The starting design was a nanobody set against a DUF2442 domain-containing protein from unclassified Spirochaetota, with all three CDRs touching the target. Every complex described here was modeled, and every binding outcome is a prediction drawn from those models.

Target sequence: MLKIKDIKWVNGYKIKVLFDGNNEKICDLSDFLEKGDFVELKDISLFKQFRNTGLSIEWPNELDLSSDTLFYIGN

Starting nanobody: QVQLQESGGGLVQPGGSLRLSCAASGFTISNSEFRWYRQAPGEEREFVAFINFLFGIINYADSVKGRFTISRDNGKNTLYLQMNSLKPEDTAVYFCVAHLGRGGDSWGQGTQVTVSS

In silico complex, binder last:
């Protein structure tokens, strides 16, 4: 799995992910927050409380997205 | 208890087809993210295919695009890898891997695929 060096909030439900090797992508999670337990992250204050685990993004409500998912959805 | 069990490997001639199965227990595949990896003797593990079922994201390694297709049967809680137009370089042990979030990844034991005339 790709390592995540850094994750920064951009605006709304967008994050900027810096992967190992200086590959940087913007991930718009808006549509993904319509599915499953991810609807809880529509609360923007909760959405912004993410952390970088090194191989995933994780939220306080125990949701996560893998580095590979972020890589494939990012632009 | 989370478990993954691969099956469907075997010996096949070049140009042939196999369908690998990955039966999951202890969790539901419809809410999970999966990968197929393969490893030939003396080689590093190689990515083959990725699927995130919740978001409908599918990706393949360039070396298998157009030949391999990942799919599922939710009723059997089973992930599949359909392998067509097999080549000798596809010879490897194939592993399915589930991403389980905070519990980390769960790996199957692998199934051998041998493509030889």
């Amino acid at each position: 799995m790709l390592k995540i060096k850094d994750i920064k909030w951009v605006n709304g439900y967008k994050i900027k992910v810096l992967f190992d090797g200086n590959n940087e992508k913007i991930c718009d999670l808006s549509d993904f927050l319509e599915k499953g337990d991810f609807v809880e992250l529509k609360d923007i204050s909760l959405f912004k409380q993410f952390r970088n685990t090194g191989l995933s993004i994780e939220w306080p409500n125990e949701l996560d997205l893998s580095s590979d998912t972020l890589f494939y959805i990012g632009n | 208890q989370v478990q993954l069990q691969e099956s469907g490997g075997g010996l096949v001639q070049p140009g042939g087809s196999l369908r690998l199965s990955c039966a999951a227990s202890g969790f539901t595949i419809s809410n999970s993210e999966f990968r197929w990896y393969r490893q030939a003797p003396g080689e590093e593990r190689e990515f083959v295919a990725f699927i995130n079922f919740l978001f409908g994201i599918i990706n393949y390694a360039d070396s298998v695009k157009g030949r391999f297709t990942i799919s599922r049967d939710n009723g059997k809680n089973t992930l599949y890898l359909q392998m067509n137009s097999l080549k000798p370089e596809d010879t490897a042990v194939y592993f399915c891997v589930a991403h389980l979030g905070r519990g980390g990844d769960s790996w199957g034991q692998g199934t051998q695929v041998t493509v030889s005339s």

Residues are numbered sequentially along each chain, without an antibody numbering scheme. CDR2 covered a largely hydrophobic, helical patch. Its F50, L54, F55, I57 and N59 together contacted the target's F32, K35, F38, L65, D68, T69, Y72 and I73. In CDR1, E33 hydrogen-bonded to target S66 and T69, while R35 paired with target D68. CDR3 reached an acidic strand, where H99 hydrogen-bonded to target D64 and R102 formed a salt bridge with target E62.

Each trial was compared with the parent sequence, meaning the best design up to that point.

Trial 1, L54Y in CDR2, was disfavored by the calculation. The leucine had rested against target K35 and F38. With the bulkier tyrosine, no reliable binding arrangement emerged, so there were no new contacts to explain the result.

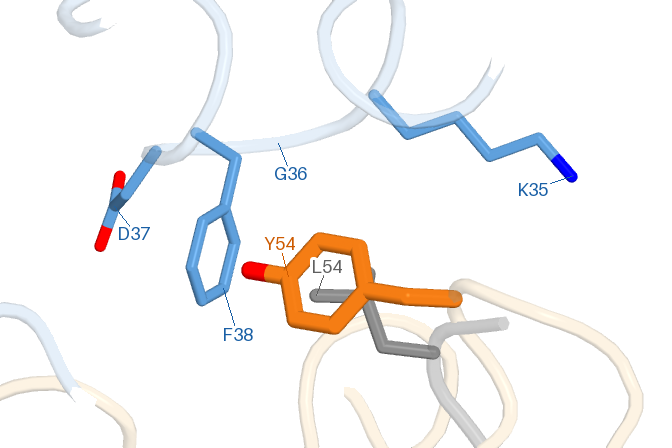
L54Y near target K35 and F38, with the old side chain in gray, the new one in orange and target residues in blue. Only one of the repeated predictions is pictured each time, with dashes for its possible hydrogen bonds; the text goes by what most predictions agree on, which may be fewer bonds.

Trial 2 made the CDR1 change R35P, which the calculation disfavored. The arginine had touched target M1 and formed the salt bridge with D68, whereas the proline variant could not be placed on the target with confidence. Proline offers nothing to a carboxylate and can disturb the local backbone, and either could have contributed.

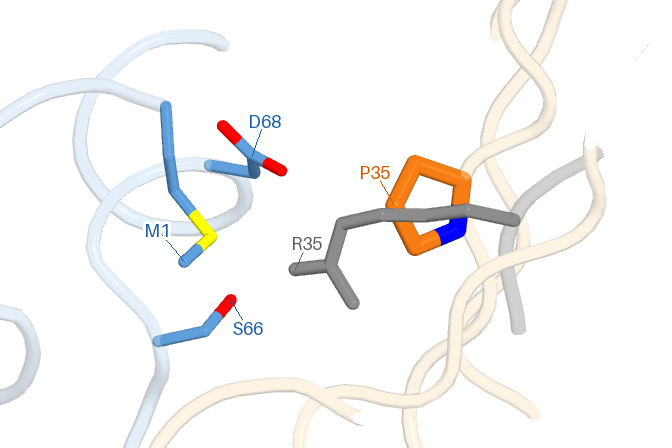
R35P with target M1, S66 and D68.

In trial 3, D105Y in CDR3 was favored and became the parent sequence. The aspartate had only grazed target M1, while the tyrosine packed against it. An aromatic ring suits methionine, and removing a negative charge may also have helped near this acidic surface. The rest of CDR3 adjusted as well. H99 lost its hydrogen bond to target D64, and R102 moved from target E62 to E58 and gained a backbone hydrogen bond to D64.

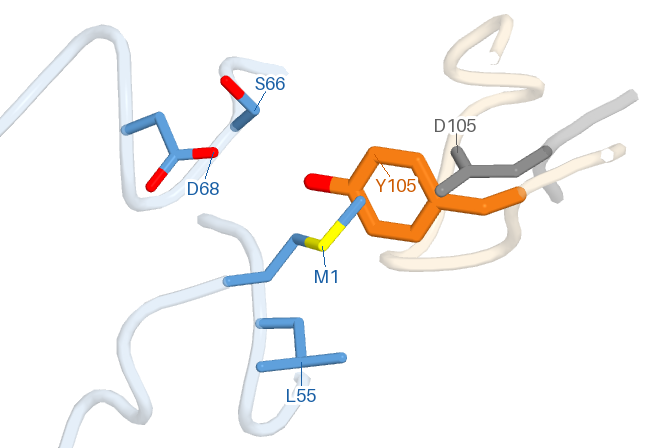
D105Y beside target M1, L55, S66 and D68.

Trial 4 combined R35A and F55L, and the pair was disfavored. Alanine gave up the salt bridge to target D68 and made no lasting contact. The leucine in CDR2 still touched target F32, K35 and F38 but no longer reached L65. New hydrogen bonds from the binder's Y37, H99 and Y105 apparently did not compensate, and the two changes could not be judged separately.

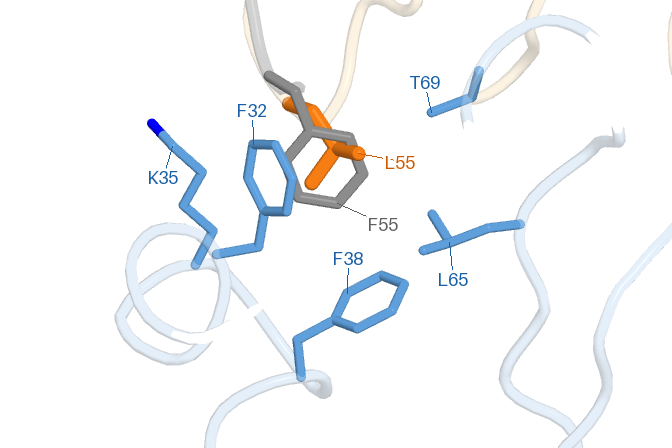
F55L among target F32, K35, F38, L65 and T69.

Trial 5 repeated L54Y, now alongside Y105, and the calculation neither favored nor disfavored it. Tyrosine kept the leucine's packing on target K35 and F38 and added hydrogen bonds with K35. Framework residues Y37 and W107 gained contact with target M1, while the binder's I57 lost target Y72. The same change had fared worse in trial 1, so its effect seemed to depend on the surrounding sequence. The parent sequence kept L54.

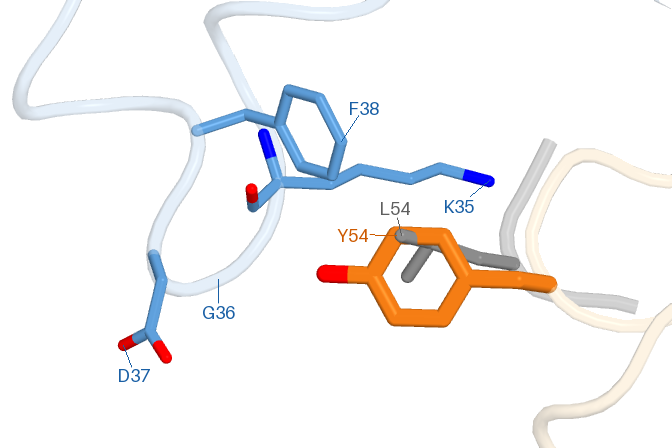
L54Y next to target K35, G36, D37 and F38.

R102F in CDR3, trial 6, also came out about level and was not kept. The salt bridge to target E58 disappeared, but the ring lay across E58, E62 and D64, and the backbone hydrogen bond to D64 survived. Acidic side chains have nonpolar stems, and broader packing on them may have offset the lost charge pair.

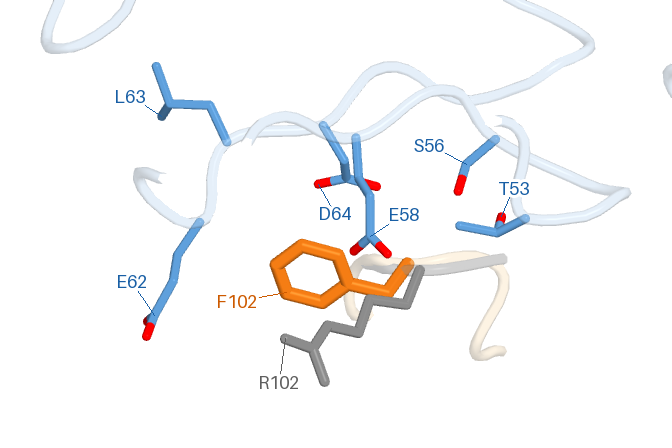
R102F over target S56, E58, E62 and D64.

Trial 7 paired F50L with R102L and was strongly disfavored. In CDR2, F50 had spanned target D68, T69 and Y72, but leucine reached only D68, and the binder's I57 lost target I73. L102 kept the packing on target E58 and the backbone bond to D64, with neither arginine's salt bridge nor phenylalanine's spread. Both sites lost something, so the drop could not be assigned to one.

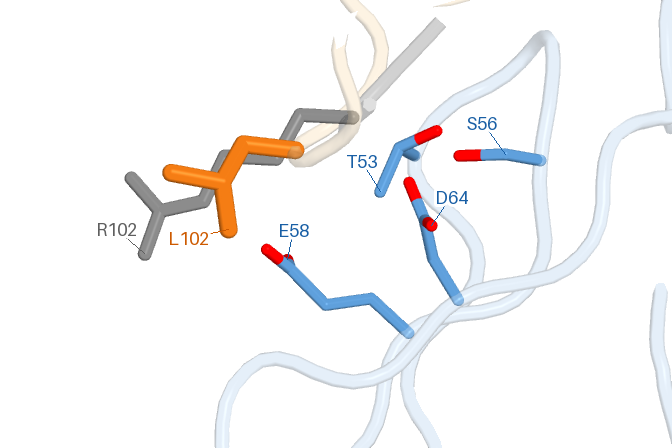
R102L near target T53, S56, E58 and D64.

Trial 8 tested F55N alone, and the calculation disfavored it by a wide margin. The phenylalanine had sat among target F32, F38, L65 and the side chain of K35. With asparagine there, the model gave no dependable placement. A small polar amide is a poor substitute in such a greasy pocket, which suggested that the ring was a main anchor.

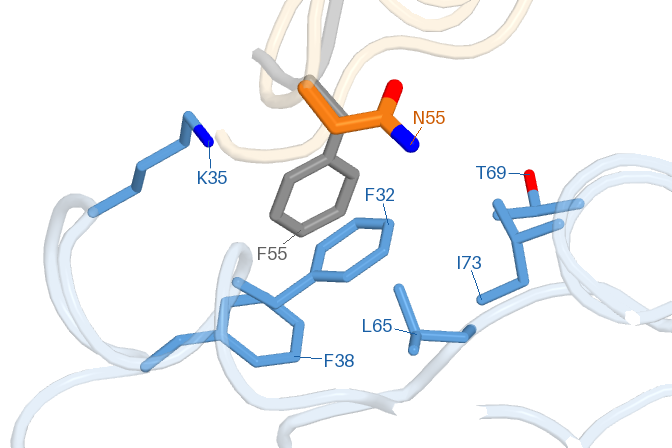
F55N with target F32, K35, F38, L65 and I73.

Y105H, in trial 9, made little difference to the calculation. Histidine packed on target M1 as tyrosine had, the binder's W107 joined it there, and H99 regained its bond to target D64. A smaller polar ring therefore seemed acceptable, but Y105 stayed in the parent sequence.

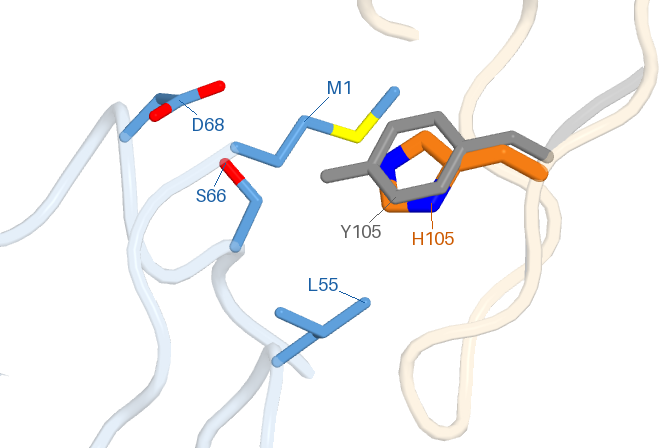
Y105H alongside target M1, L55, S66 and D68.

Trial 10 brought R35N and R102F together, and the calculation favored them, so both were carried forward. N35 replaced the salt bridge to target D68 with a hydrogen bond. F102 again covered target E58, E62 and D64 and kept its backbone bond. The binder's N52 gained a hydrogen bond to target T69, although I57 lost target Y72 and the binder's E33 came close to the like-charged D68.

Since R102F alone had been neutral on the same parent sequence, the gain probably came from R35N or from its combination with F102. A short amide may have fitted beside target D68 more easily than a long arginine.

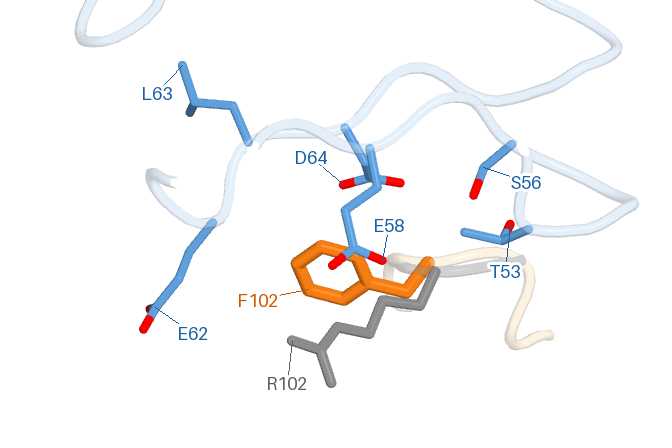
R102F against target E58, E62, L63 and D64.

In trial 11, N52Y with G103L was heavily disfavored. Tyrosine traded the CDR2 hydrogen bond to target T69 for packing on L65. Meanwhile the binder's F55 lost L65 and its L54 lost target F38, as though the new ring had crowded its neighbors. In CDR3, G103 had made a backbone hydrogen bond to target S56, whereas leucine held no consistent contact. That loop may need glycine's flexibility, though neither change was tested alone.

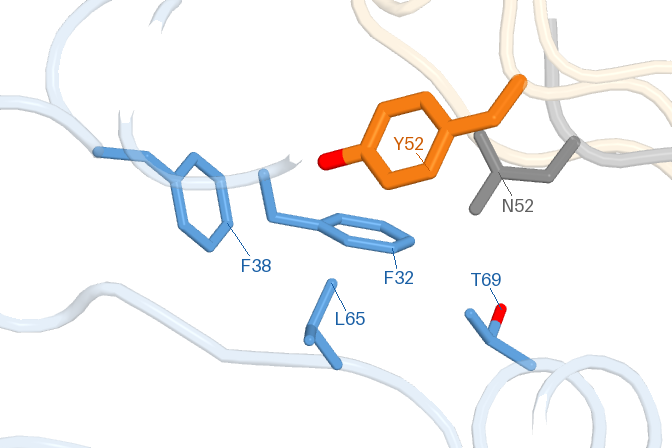
N52Y among target F32, F38, L65 and T69.

Trial 12, F55L plus N59D, was also strongly disfavored. This time the leucine touched only target F32 and K35, losing both F38 and L65. D59 packed on target Y72 just as the asparagine had, but added a negative charge. The poorly filled pocket agreed with trials 4 and 8, although the aspartate may have shared responsibility.

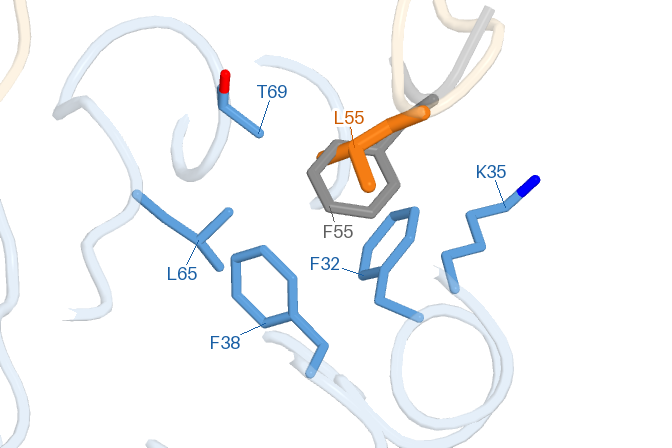
F55L facing target F32, K35, F38 and L65.

The single change in trial 13, Y105F, was sharply disfavored by the calculation. Both rings packed on target M1 and L55. Elsewhere, the binder's F102 lost its packing on target D64, V97 gained M1, and E33 drew away from target D68. These small shifts did not explain so large a drop. Given that histidine had been tolerated on an earlier parent sequence, the position may prefer a ring with a polar group.

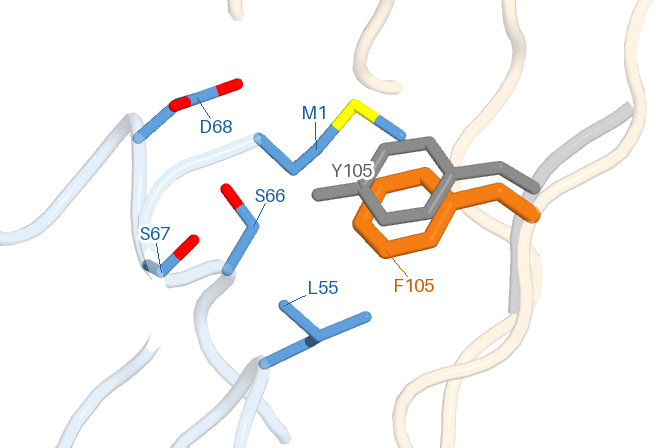
Y105F near target M1, L55, S66 and D68.

Trial 14 tried F50V, which the calculation strongly disfavored. Where phenylalanine had covered target D68, T69 and Y72, valine only brushed T69. The binder's N52 lost its bond to T69, I57 lost target I73, and F102 lost its packing on target D64. As in trials 4 and 7, extra hydrogen bonds appeared from the binder's Y37, H99 and Y105 without rescuing the design. A large ring at position 50 seemed to support the seating of the wider interface.

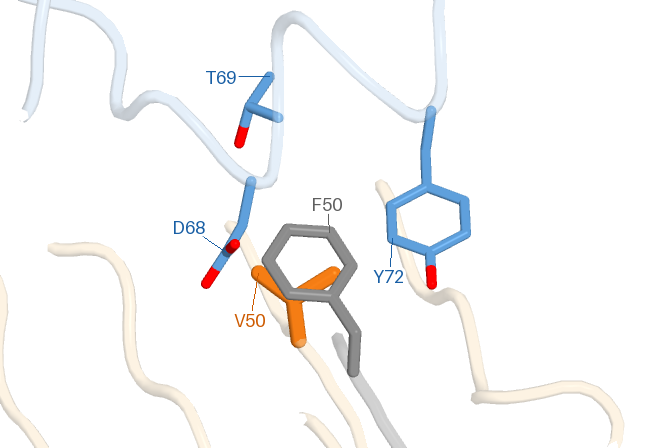
F50V opposite target D68, T69 and Y72.

Trial 15 joined G101L to Y105F, and the result was heavily disfavored. The CDR3 leucine was as marginal a contact for target D64 as the glycine had been, and F105 retained the packing on target M1 and L55. The contacts offered no explanation. Y105F had already caused a large drop by itself, so this showed only that G101L did not repair it.

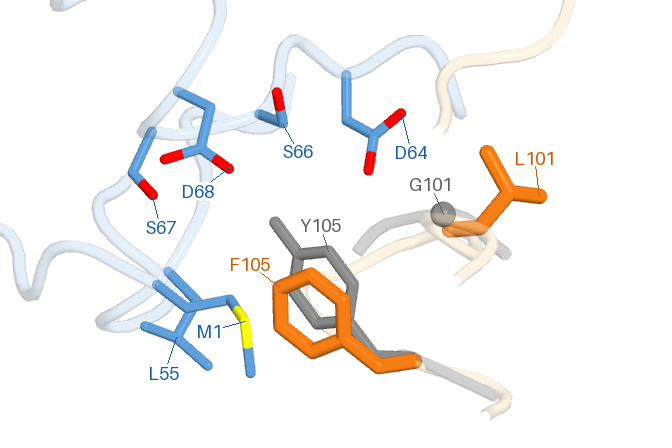
Y105F and G101L with target M1, L55, D64 and S66.

In trial 16, the CDR3 change H99Y was favored by the calculation and was kept. Histidine had been packing only on target S66. Tyrosine kept that contact and both packed on and hydrogen-bonded to target D64, while the binder's V97 gained M1. H99 had bonded to D64 in several disfavored designs, so the benefit probably came from combining that bond with the larger ring's packing.

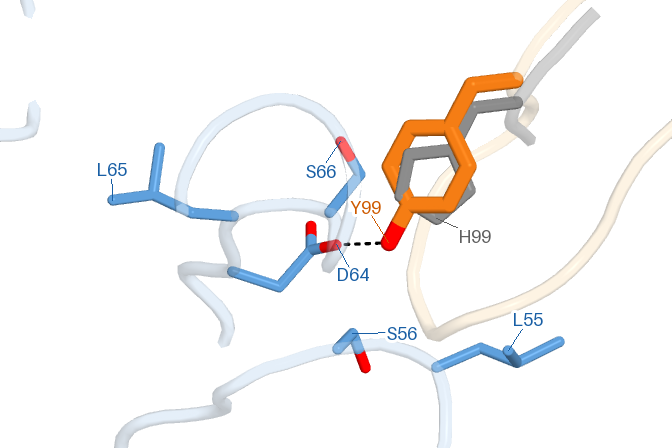
H99Y beside target D64, L65 and S66.

The best design overall carried R35N, H99Y, R102F and D105Y. It was strongly favored over the starting nanobody, and its interface was predicted with confidence.

Final nanobody: QVQLQESGGGLVQPGGSLRLSCAASGFTISNSEFNWYRQAPGEEREFVAFINFLFGIINYADSVKGRFTISRDNGKNTLYLQMNSLKPEDTAVYFCVAYLGFGGYSWGQGTQVTVSS

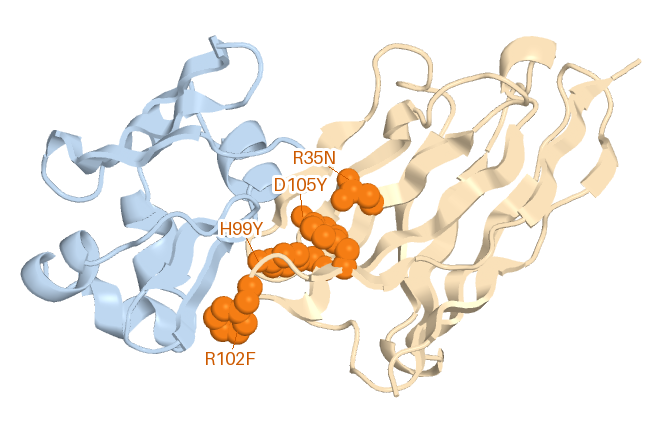
The whole final complex, with the target in pale blue, the binder in pale orange and the side chains that differ from the start as orange spheres.

For this target, the predictions favored two phenylalanines in CDR2, with F50 across target D68, T69 and Y72, and F55 in the pocket formed by target F32, K35, F38 and L65. Beside them, the preferred design used short polar side chains, with N35 bonding to target D68, N52 to T69, and E33 to S66 and T69.

In CDR3, the predictions favored rings. Y99 packed on and bonded to target D64, while position 105 did best with tyrosine or histidine against target M1. Position 102 accepted arginine or phenylalanine over the acidic strands, each keeping a backbone bond to target D64, so a positive charge was not required.

The changes to avoid were smaller side chains at binder positions 50 and 55, proline at 35, and aspartate or phenylalanine at 105. Added bulk at 52 and 103 was also suspect, though tested only as a pair. Extra hydrogen bonds did not make up for lost aromatic packing in these predictions.